Side-chain replacements in a minibinder against a LeuA allosteric domain protein

The target was a bacterial protein containing the allosteric (dimerisation) domain of 2-isopropylmalate synthase, LeuA.

Target sequence: MEAGSRQSSFYEAEAPQASRELAELRAAHDYHAPFVVVRRRVIDDSYEGRMTIDATVVIQVGNVEETEAARGVGVVNALDLALRKALLKYFPYLESVRVIETYTHGSGDSTEAEIVSVKKFSDGNQTWTTLSKSTNTVEAGWKSLLDGYEWRIVMENLRARRAANNPKLSRR

Starting binder sequence: MRTIPIDGGDWVPLTDIEEFERDGLRVYRGTADDGRPAIAVQTPDRSISWMVYLPDDITPEDAIRRYAALEAAR

Predicted starting complex, target first:
Amino acid sequence: MEAGSRQSSFYEAEAPQASRELAELRAAHDYHAPFVVVRRRVIDDSYEGRMTIDATVVIQVGNVEETEAARGVGVVNALDLALRKALLKYFPYLESVRVIETYTHGSGDSTEAEIVSVKKFSDGNQTWTTLSKSTNTVEAGWKSLLDGYEWRIVMENLRARRAANNPKLSRR
Amino acid sequence: MRTIPIDGGDWVPLTDIEEFERDGLRVYRGTADDGRPAIAVQTPDRSISWMVYLPDDITPEDAIRRYAALEAAR
Repeated sequence: MEAGSRQSSFYEAEAPQASRELAELRAAHDYHAPFVVVRRRVIDDSYEGRMTIDATVVIQVGNVEETEAARGVGVVNALDLALRKALLKYFPYLESVRVIETYTHGSGDSTEAEIVSVKKFSDGNQTWTTLSKSTNTVEAGWKSLLDGYEWRIVMENLRARRAANNPKLSRR
Repeated sequence: MRTIPIDGGDWVPLTDIEEFERDGLRVYRGTADDGRPAIAVQTPDRSISWMVYLPDDITPEDAIRRYAALEAAR
């Protein structure tokens, strides 16, 4: 096996591990998403020389709906801020999570061009990468962002389950 | 001091921005709103952006090199 082309095909040859792992988990009969997005809405408003971008996100965690809103400097930025407000109420360990690299690729010369969004996340101890594709730029960025948070939550649940099954690991 | 939103990732505004052109690319180097250094690379004629928040191990030259490698691969 040749080892030579990793760098030149990074995003295409190395499917992001978090997105791949989530796809496998979601295919399982007993998978339950830790949250579900009920609605996202962004209002990009320009009035008398003023520009504002406001997002509203509604998620469901268990039987509870959580609505949050935020103002950002960009569409995905505002959505992330609103989403974080909602998620942190239920998953406070997400506070350390940051996007540390983002890559967007697409063509502006076709209304049907596919947009690829790749995001790399860190919580200070590990990193993970997500990828989403869509003909809508906001949707691509949103889905890769959502997967990043979902992956981290699912990994936390697995860690907690593993610690419960082996008390020596959980004494710290 | 200037605040320029970097589109493509539209992630966070940058402050203390140094911007320059290299190899036909726009490069922005500044401070993210959480205090971390950030570098972004973008082409003027494409909807491609790359922003990296790396406190200690990526230079503008390295960021440009990563971006150019991605462009060459597609």

All structures and outcomes here were computed predictions, and none was measured in an experiment.

The first step, W11Y in the binder's second strand, left computed binding about the same. The tryptophan had only grazed target N77, and the tyrosine found no steady partner, so there was probably little to lose here. The starting design remained the reference, the best design so far, on which each next variant was built and against which it was compared.

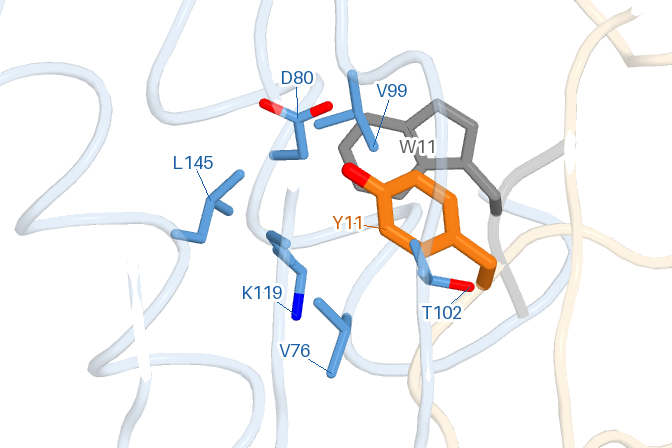
W11Y near target V76, D80 and T102, with the old side chain gray, the new one orange and target residues blue. Throughout, dashed lines are the polar contacts of just the one model drawn; a bond that most other predictions lack is treated as absent in the text.

M51E, in the binder's sixth strand, made the design less likely to bind, by the model. The methionine's backbone had hydrogen-bonded to that of target T102, whereas the variant could not be placed reliably on the target. Glutamate is charged and a poorer strand former, and either property may have disturbed this pairing.

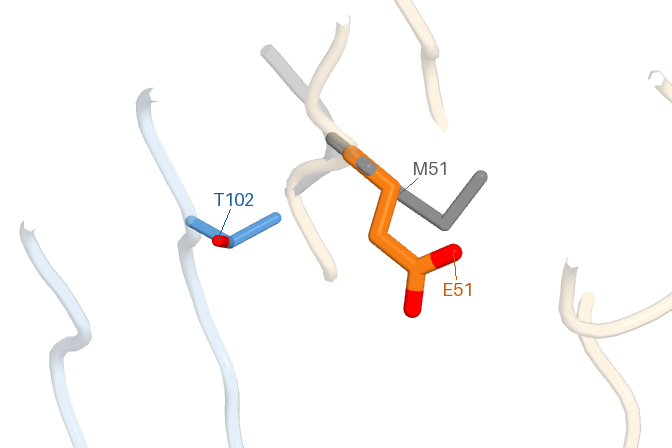
M51E beside target T102, with the variant overlaid on the reference pose.

With S49N, in the same strand, the predicted effect was neutral. Serine and asparagine both formed a backbone hydrogen bond with target T104, a contact that does not directly involve the side chain.

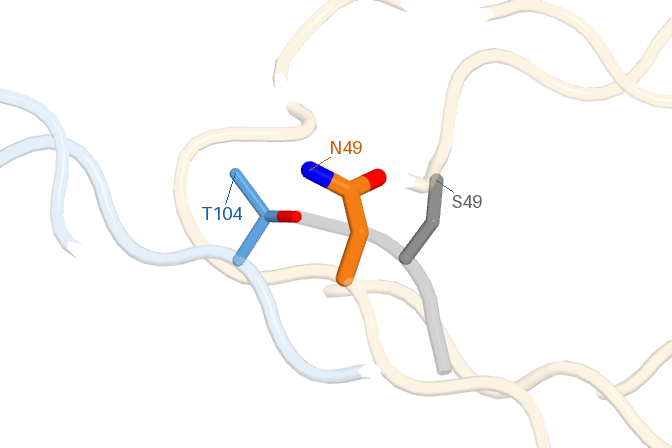
S49N beside target T104.

L70F, in the binder's helix, made no appreciable difference to the modelled interface. Like leucine, phenylalanine lay against target F10, Y11 and Y103, and it also reached V118. Binder W50 lost its hydrogen bond to target E101, however, and binder R66 came near the similarly charged target K120, perhaps offsetting the extra packing.

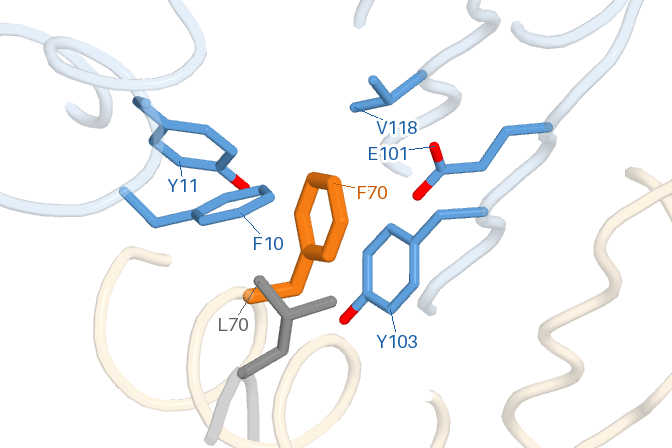
L70F among target F10, Y11, Y103 and V118.

Computed binding held level with L70K. Lysine gave up target F10 and Y11, stayed against Y103 and formed a salt bridge with E101. Its hydrocarbon stem and charged tip apparently allowed an even trade of packing for charge pairing.

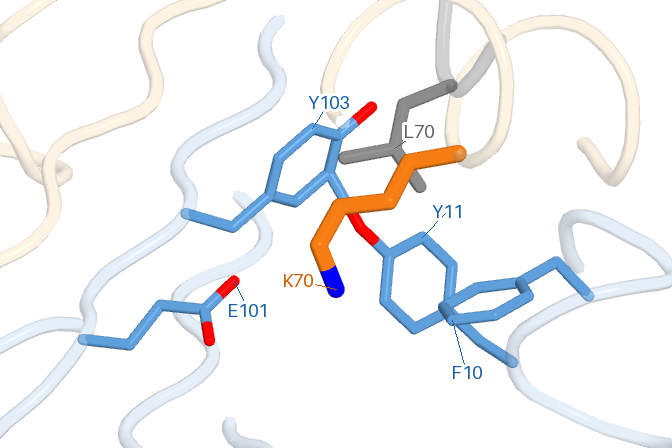
L70K among target F10, Y11, E101 and Y103.

The loop replacement G9S was predicted neither to stabilize nor to destabilize the complex. Glycine had scarcely reached target V76, while serine rested against target T137. That small contact seemed to count for little, and the starting design was still the reference.

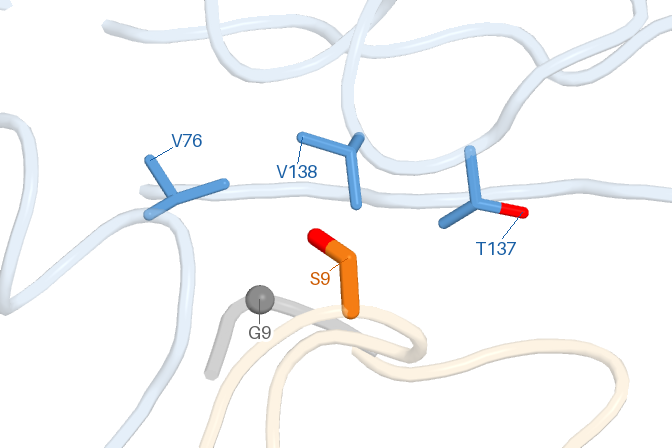
G9S near target V76, T137 and V138, with the old binder overlaid on the new pose.

For D10R+D34N, the predicted effect was strongly negative. Binder D10, in the second strand, had touched target V76 and hydrogen-bonded to the backbone of N77, while binder D34, in a loop, had formed a salt bridge with target R98. The variant had no trustworthy bound position. Removing both carboxylates plausibly broke these polar contacts, but the share of each replacement could not be separated.

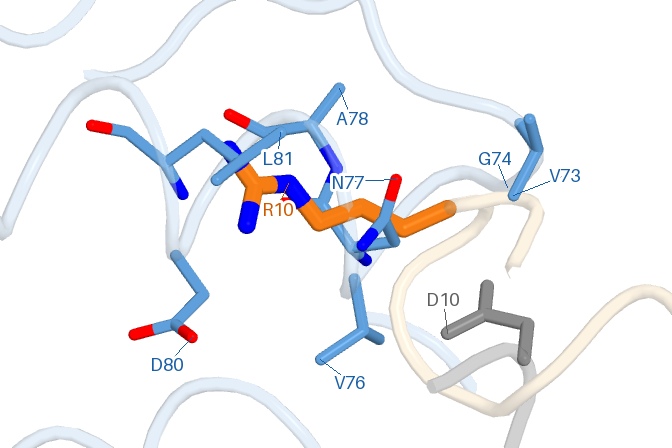
D10R near target V73, G74, V76 and N77, with the variant overlaid on the reference pose.

I48S, in the sixth strand, improved the modelled interface greatly. Isoleucine had simply leaned on target H105, whereas serine kept that contact and added a hydrogen bond. A small hydroxyl group probably suited the polar imidazole ring better than a branched hydrocarbon did. Elsewhere, binder T3, D10 and E71 gained packing against target V73, V75 and Y103, respectively, although binder R66 lost its salt bridge to target E101. This variant became the reference.

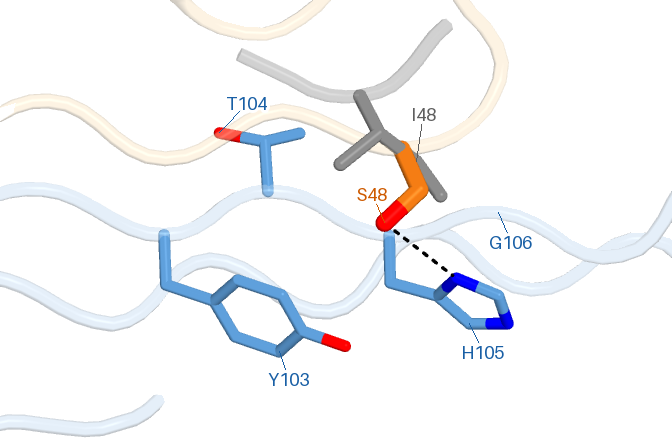
I48S beside target Y103, T104, H105 and G106.

Computed binding went down with E71L, in the helix. Glutamate had both packed against target Y103 and hydrogen-bonded to it, but leucine, whose side chain cannot form such a bond, made no lasting contact. Binder R74 also let go of Y103. The return of the salt bridge from binder R66 to target E101 evidently did not compensate.

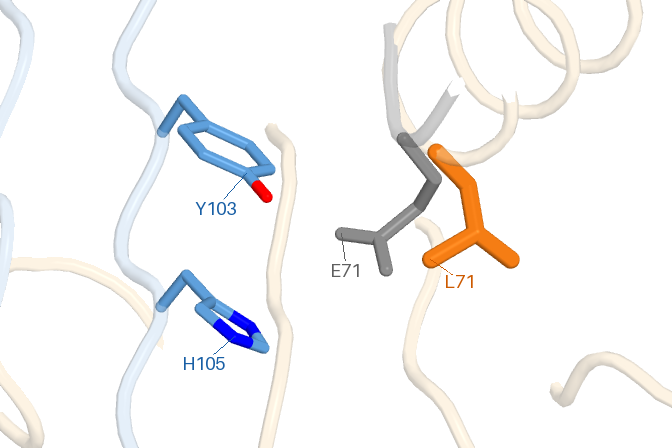
E71L near target Y103 and H105.

M51F was predicted to destabilize the complex. Phenylalanine preserved the backbone bond to target T102 and added packing there, but binder T3 left target V73, and binder D7 and R36 lost their hydrogen bonds to target T104 and the V99 backbone, respectively. The rigid ring may have been too bulky to let the surrounding interface settle.

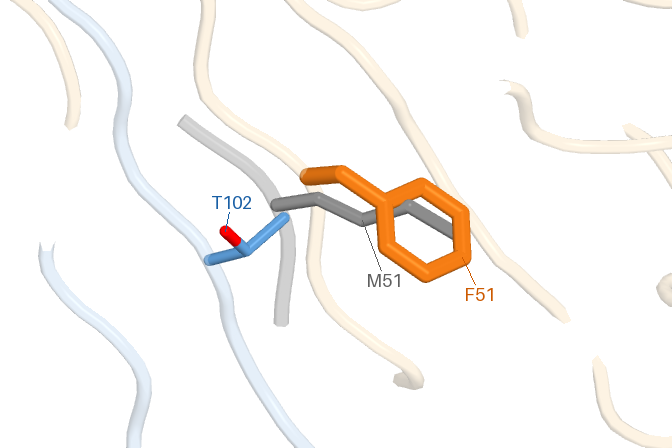
M51F beside target T102.

Under R66A+R74Y, the modelled interface deteriorated. In the helix, binder R66 had lacked a steady partner in the reference, and alanine there touched target F10 and Y11. Binder R74 had packed against and hydrogen-bonded to target Y103 and H105. Tyrosine instead bonded to the backbone of target E14 and lay against P16, Y103, V118 and L131. The lost arginine bonds may have mattered, but the binder also shifted, and neither replacement could be blamed alone.

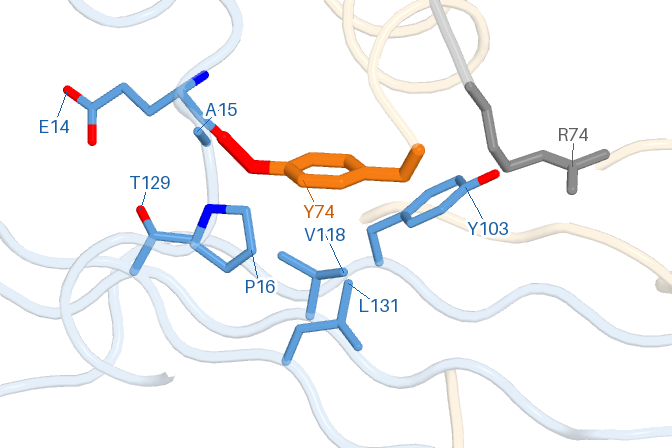
R74Y among target E14, P16, Y103, V118 and L131.

Y67F, in the helix, had a positive predicted effect. Tyrosine had only brushed target Y103, whereas phenylalanine packed against it. Removing the hydroxyl presumably let the rings fit together better, even though binder E71 and R74 stopped packing on that same target residue. The reference now carried I48S+Y67F.

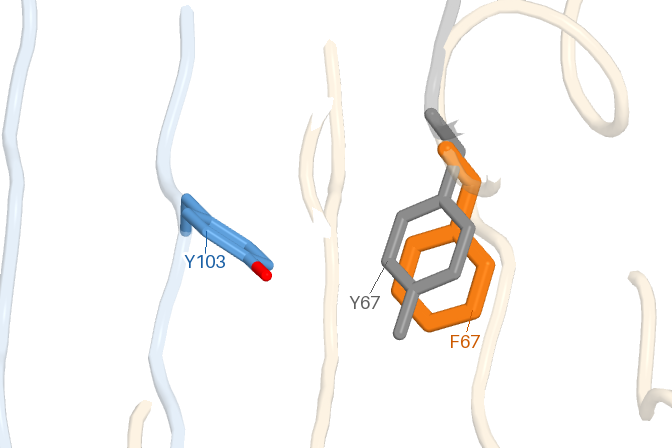
Y67F beside target Y103.

I6R+D34I left the design far less likely to bind, by the model. In the first strand, binder I6 had hardly touched target T104, and arginine held no steady contact. Binder position 34 only skimmed target R98 both before and after. Binder R36 lost its hydrogen bond to the backbone of target V99, but the contacts did not explain so large a decline.

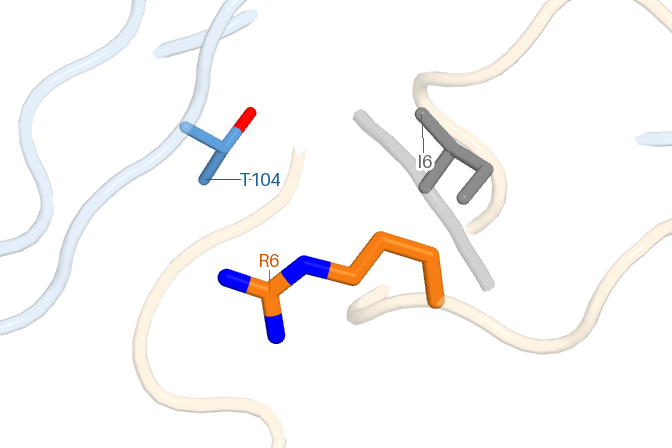
I6R near target T104, with the old binder overlaid on the new pose.

Computed binding went up with W50L+M51I, both in the sixth strand. Leucine lost the tryptophan's hydrogen bond to target E101 but still packed against E101 and Y103, and isoleucine retained the backbone bond to target T102. The binder shifted, bringing its W11, L54 and P55 against target M51, I100 and F10, respectively, while its V52 left target E101. A smaller residue at 50 and a strand-favoring one at 51 may have allowed a better seating, though the credit belonged to the pair. Both were carried into the reference.

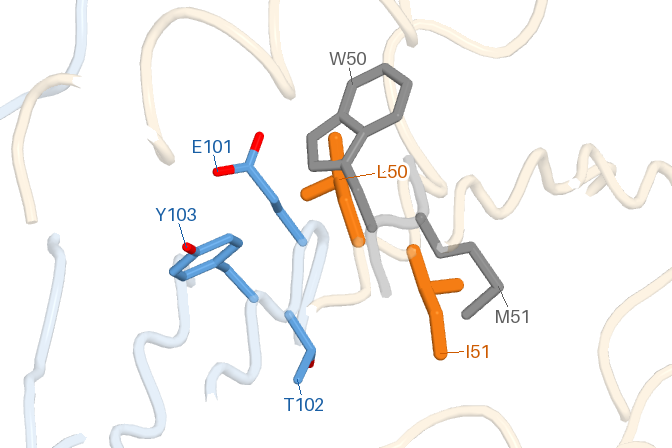
W50L+M51I beside target E101, T102 and Y103.

The predicted effect of S49Q was negative. Glutamine kept the backbone pairing with target T104 and added a further hydrogen bond and packing there. Yet binder D10, W11 and L54 lost their packing against target G74, M51 and I100, respectively. Since asparagine had been tolerated in an earlier reference, the longer side chain may have gained local contacts at the expense of distant ones.

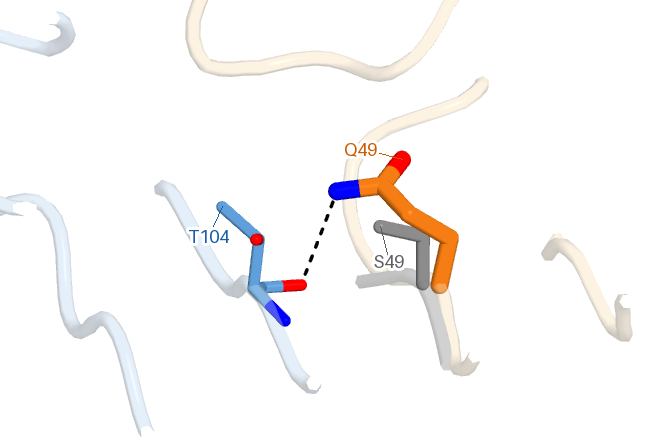
S49Q beside target T104.

R66F was predicted to destabilize the complex severely. In this reference, binder R66 formed salt bridges with target E14 and E101, hydrogen-bonded to the backbones of F10 and E12, and packed against F10 and E101, despite lying near the positive K120. Phenylalanine kept only the packing on F10. The binder moved, and its D7, D10 and L50 lost contacts with target T104, V75 and E101, respectively. An uncharged ring most likely could not replace that polar network.

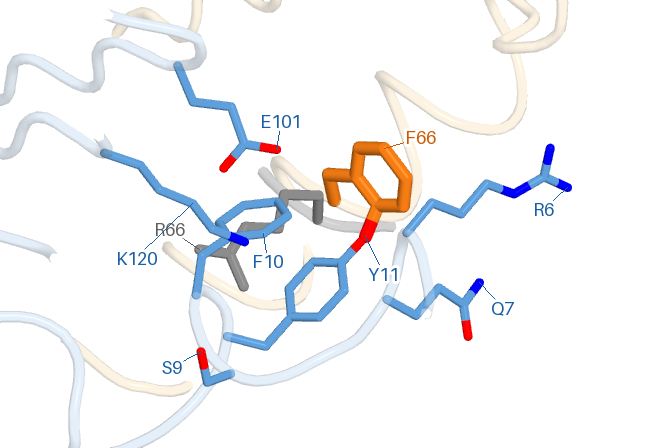
R66F among target F10, Y11, E101 and K120.

The best design overall carried I48S+W50L+M51I+Y67F. By the model, it was far more likely to bind than the starting design, and its interface was predicted with confidence.

Final binder sequence: MRTIPIDGGDWVPLTDIEEFERDGLRVYRGTADDGRPAIAVQTPDRSSSLIVYLPDDITPEDAIRRFAALEAAR

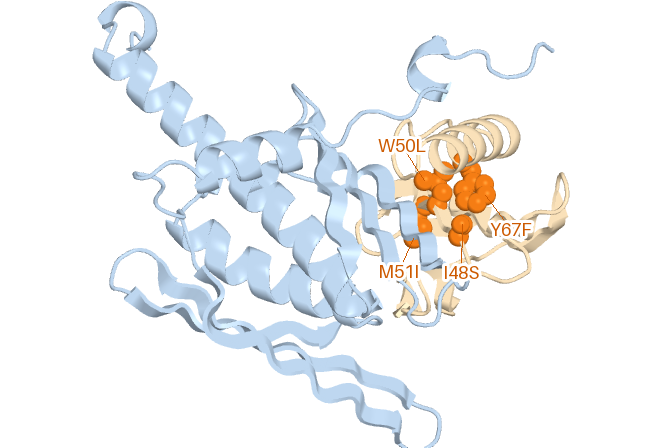
The whole final complex, with the target pale blue, the binder pale orange and side chains that differ from the start as orange spheres.

The predictions favored a binder that paired its backbone with the target's strand, through binder S47, S49, I51 and Y53 opposite target G106, T104, T102 and I100. Along that stretch they preferred modest side chains: a small hydrogen-bonding residue at 48 facing target H105, a short one at 49, and aliphatic residues at 50 and 51, whose benefit was seen only together. Around target Y103, they favored phenylalanine at binder 67 and hydrogen-bonding partners at 71 and probably 74, while position 70 tolerated leucine, phenylalanine or lysine in the starting design. In the final pose, they favored arginine at binder 66 to engage target E14 and E101, and binder D10 held the backbone of target V75 and V76.

The predictions disfavored glutamate or phenylalanine at binder 51, glutamine at 49, leucine at 71 and phenylalanine at 66, along with the pairs D10R+D34N, I6R+D34I and R66A+R74Y. Extra contacts at a replaced residue were no assurance of better computed binding when other parts of the interface lost theirs.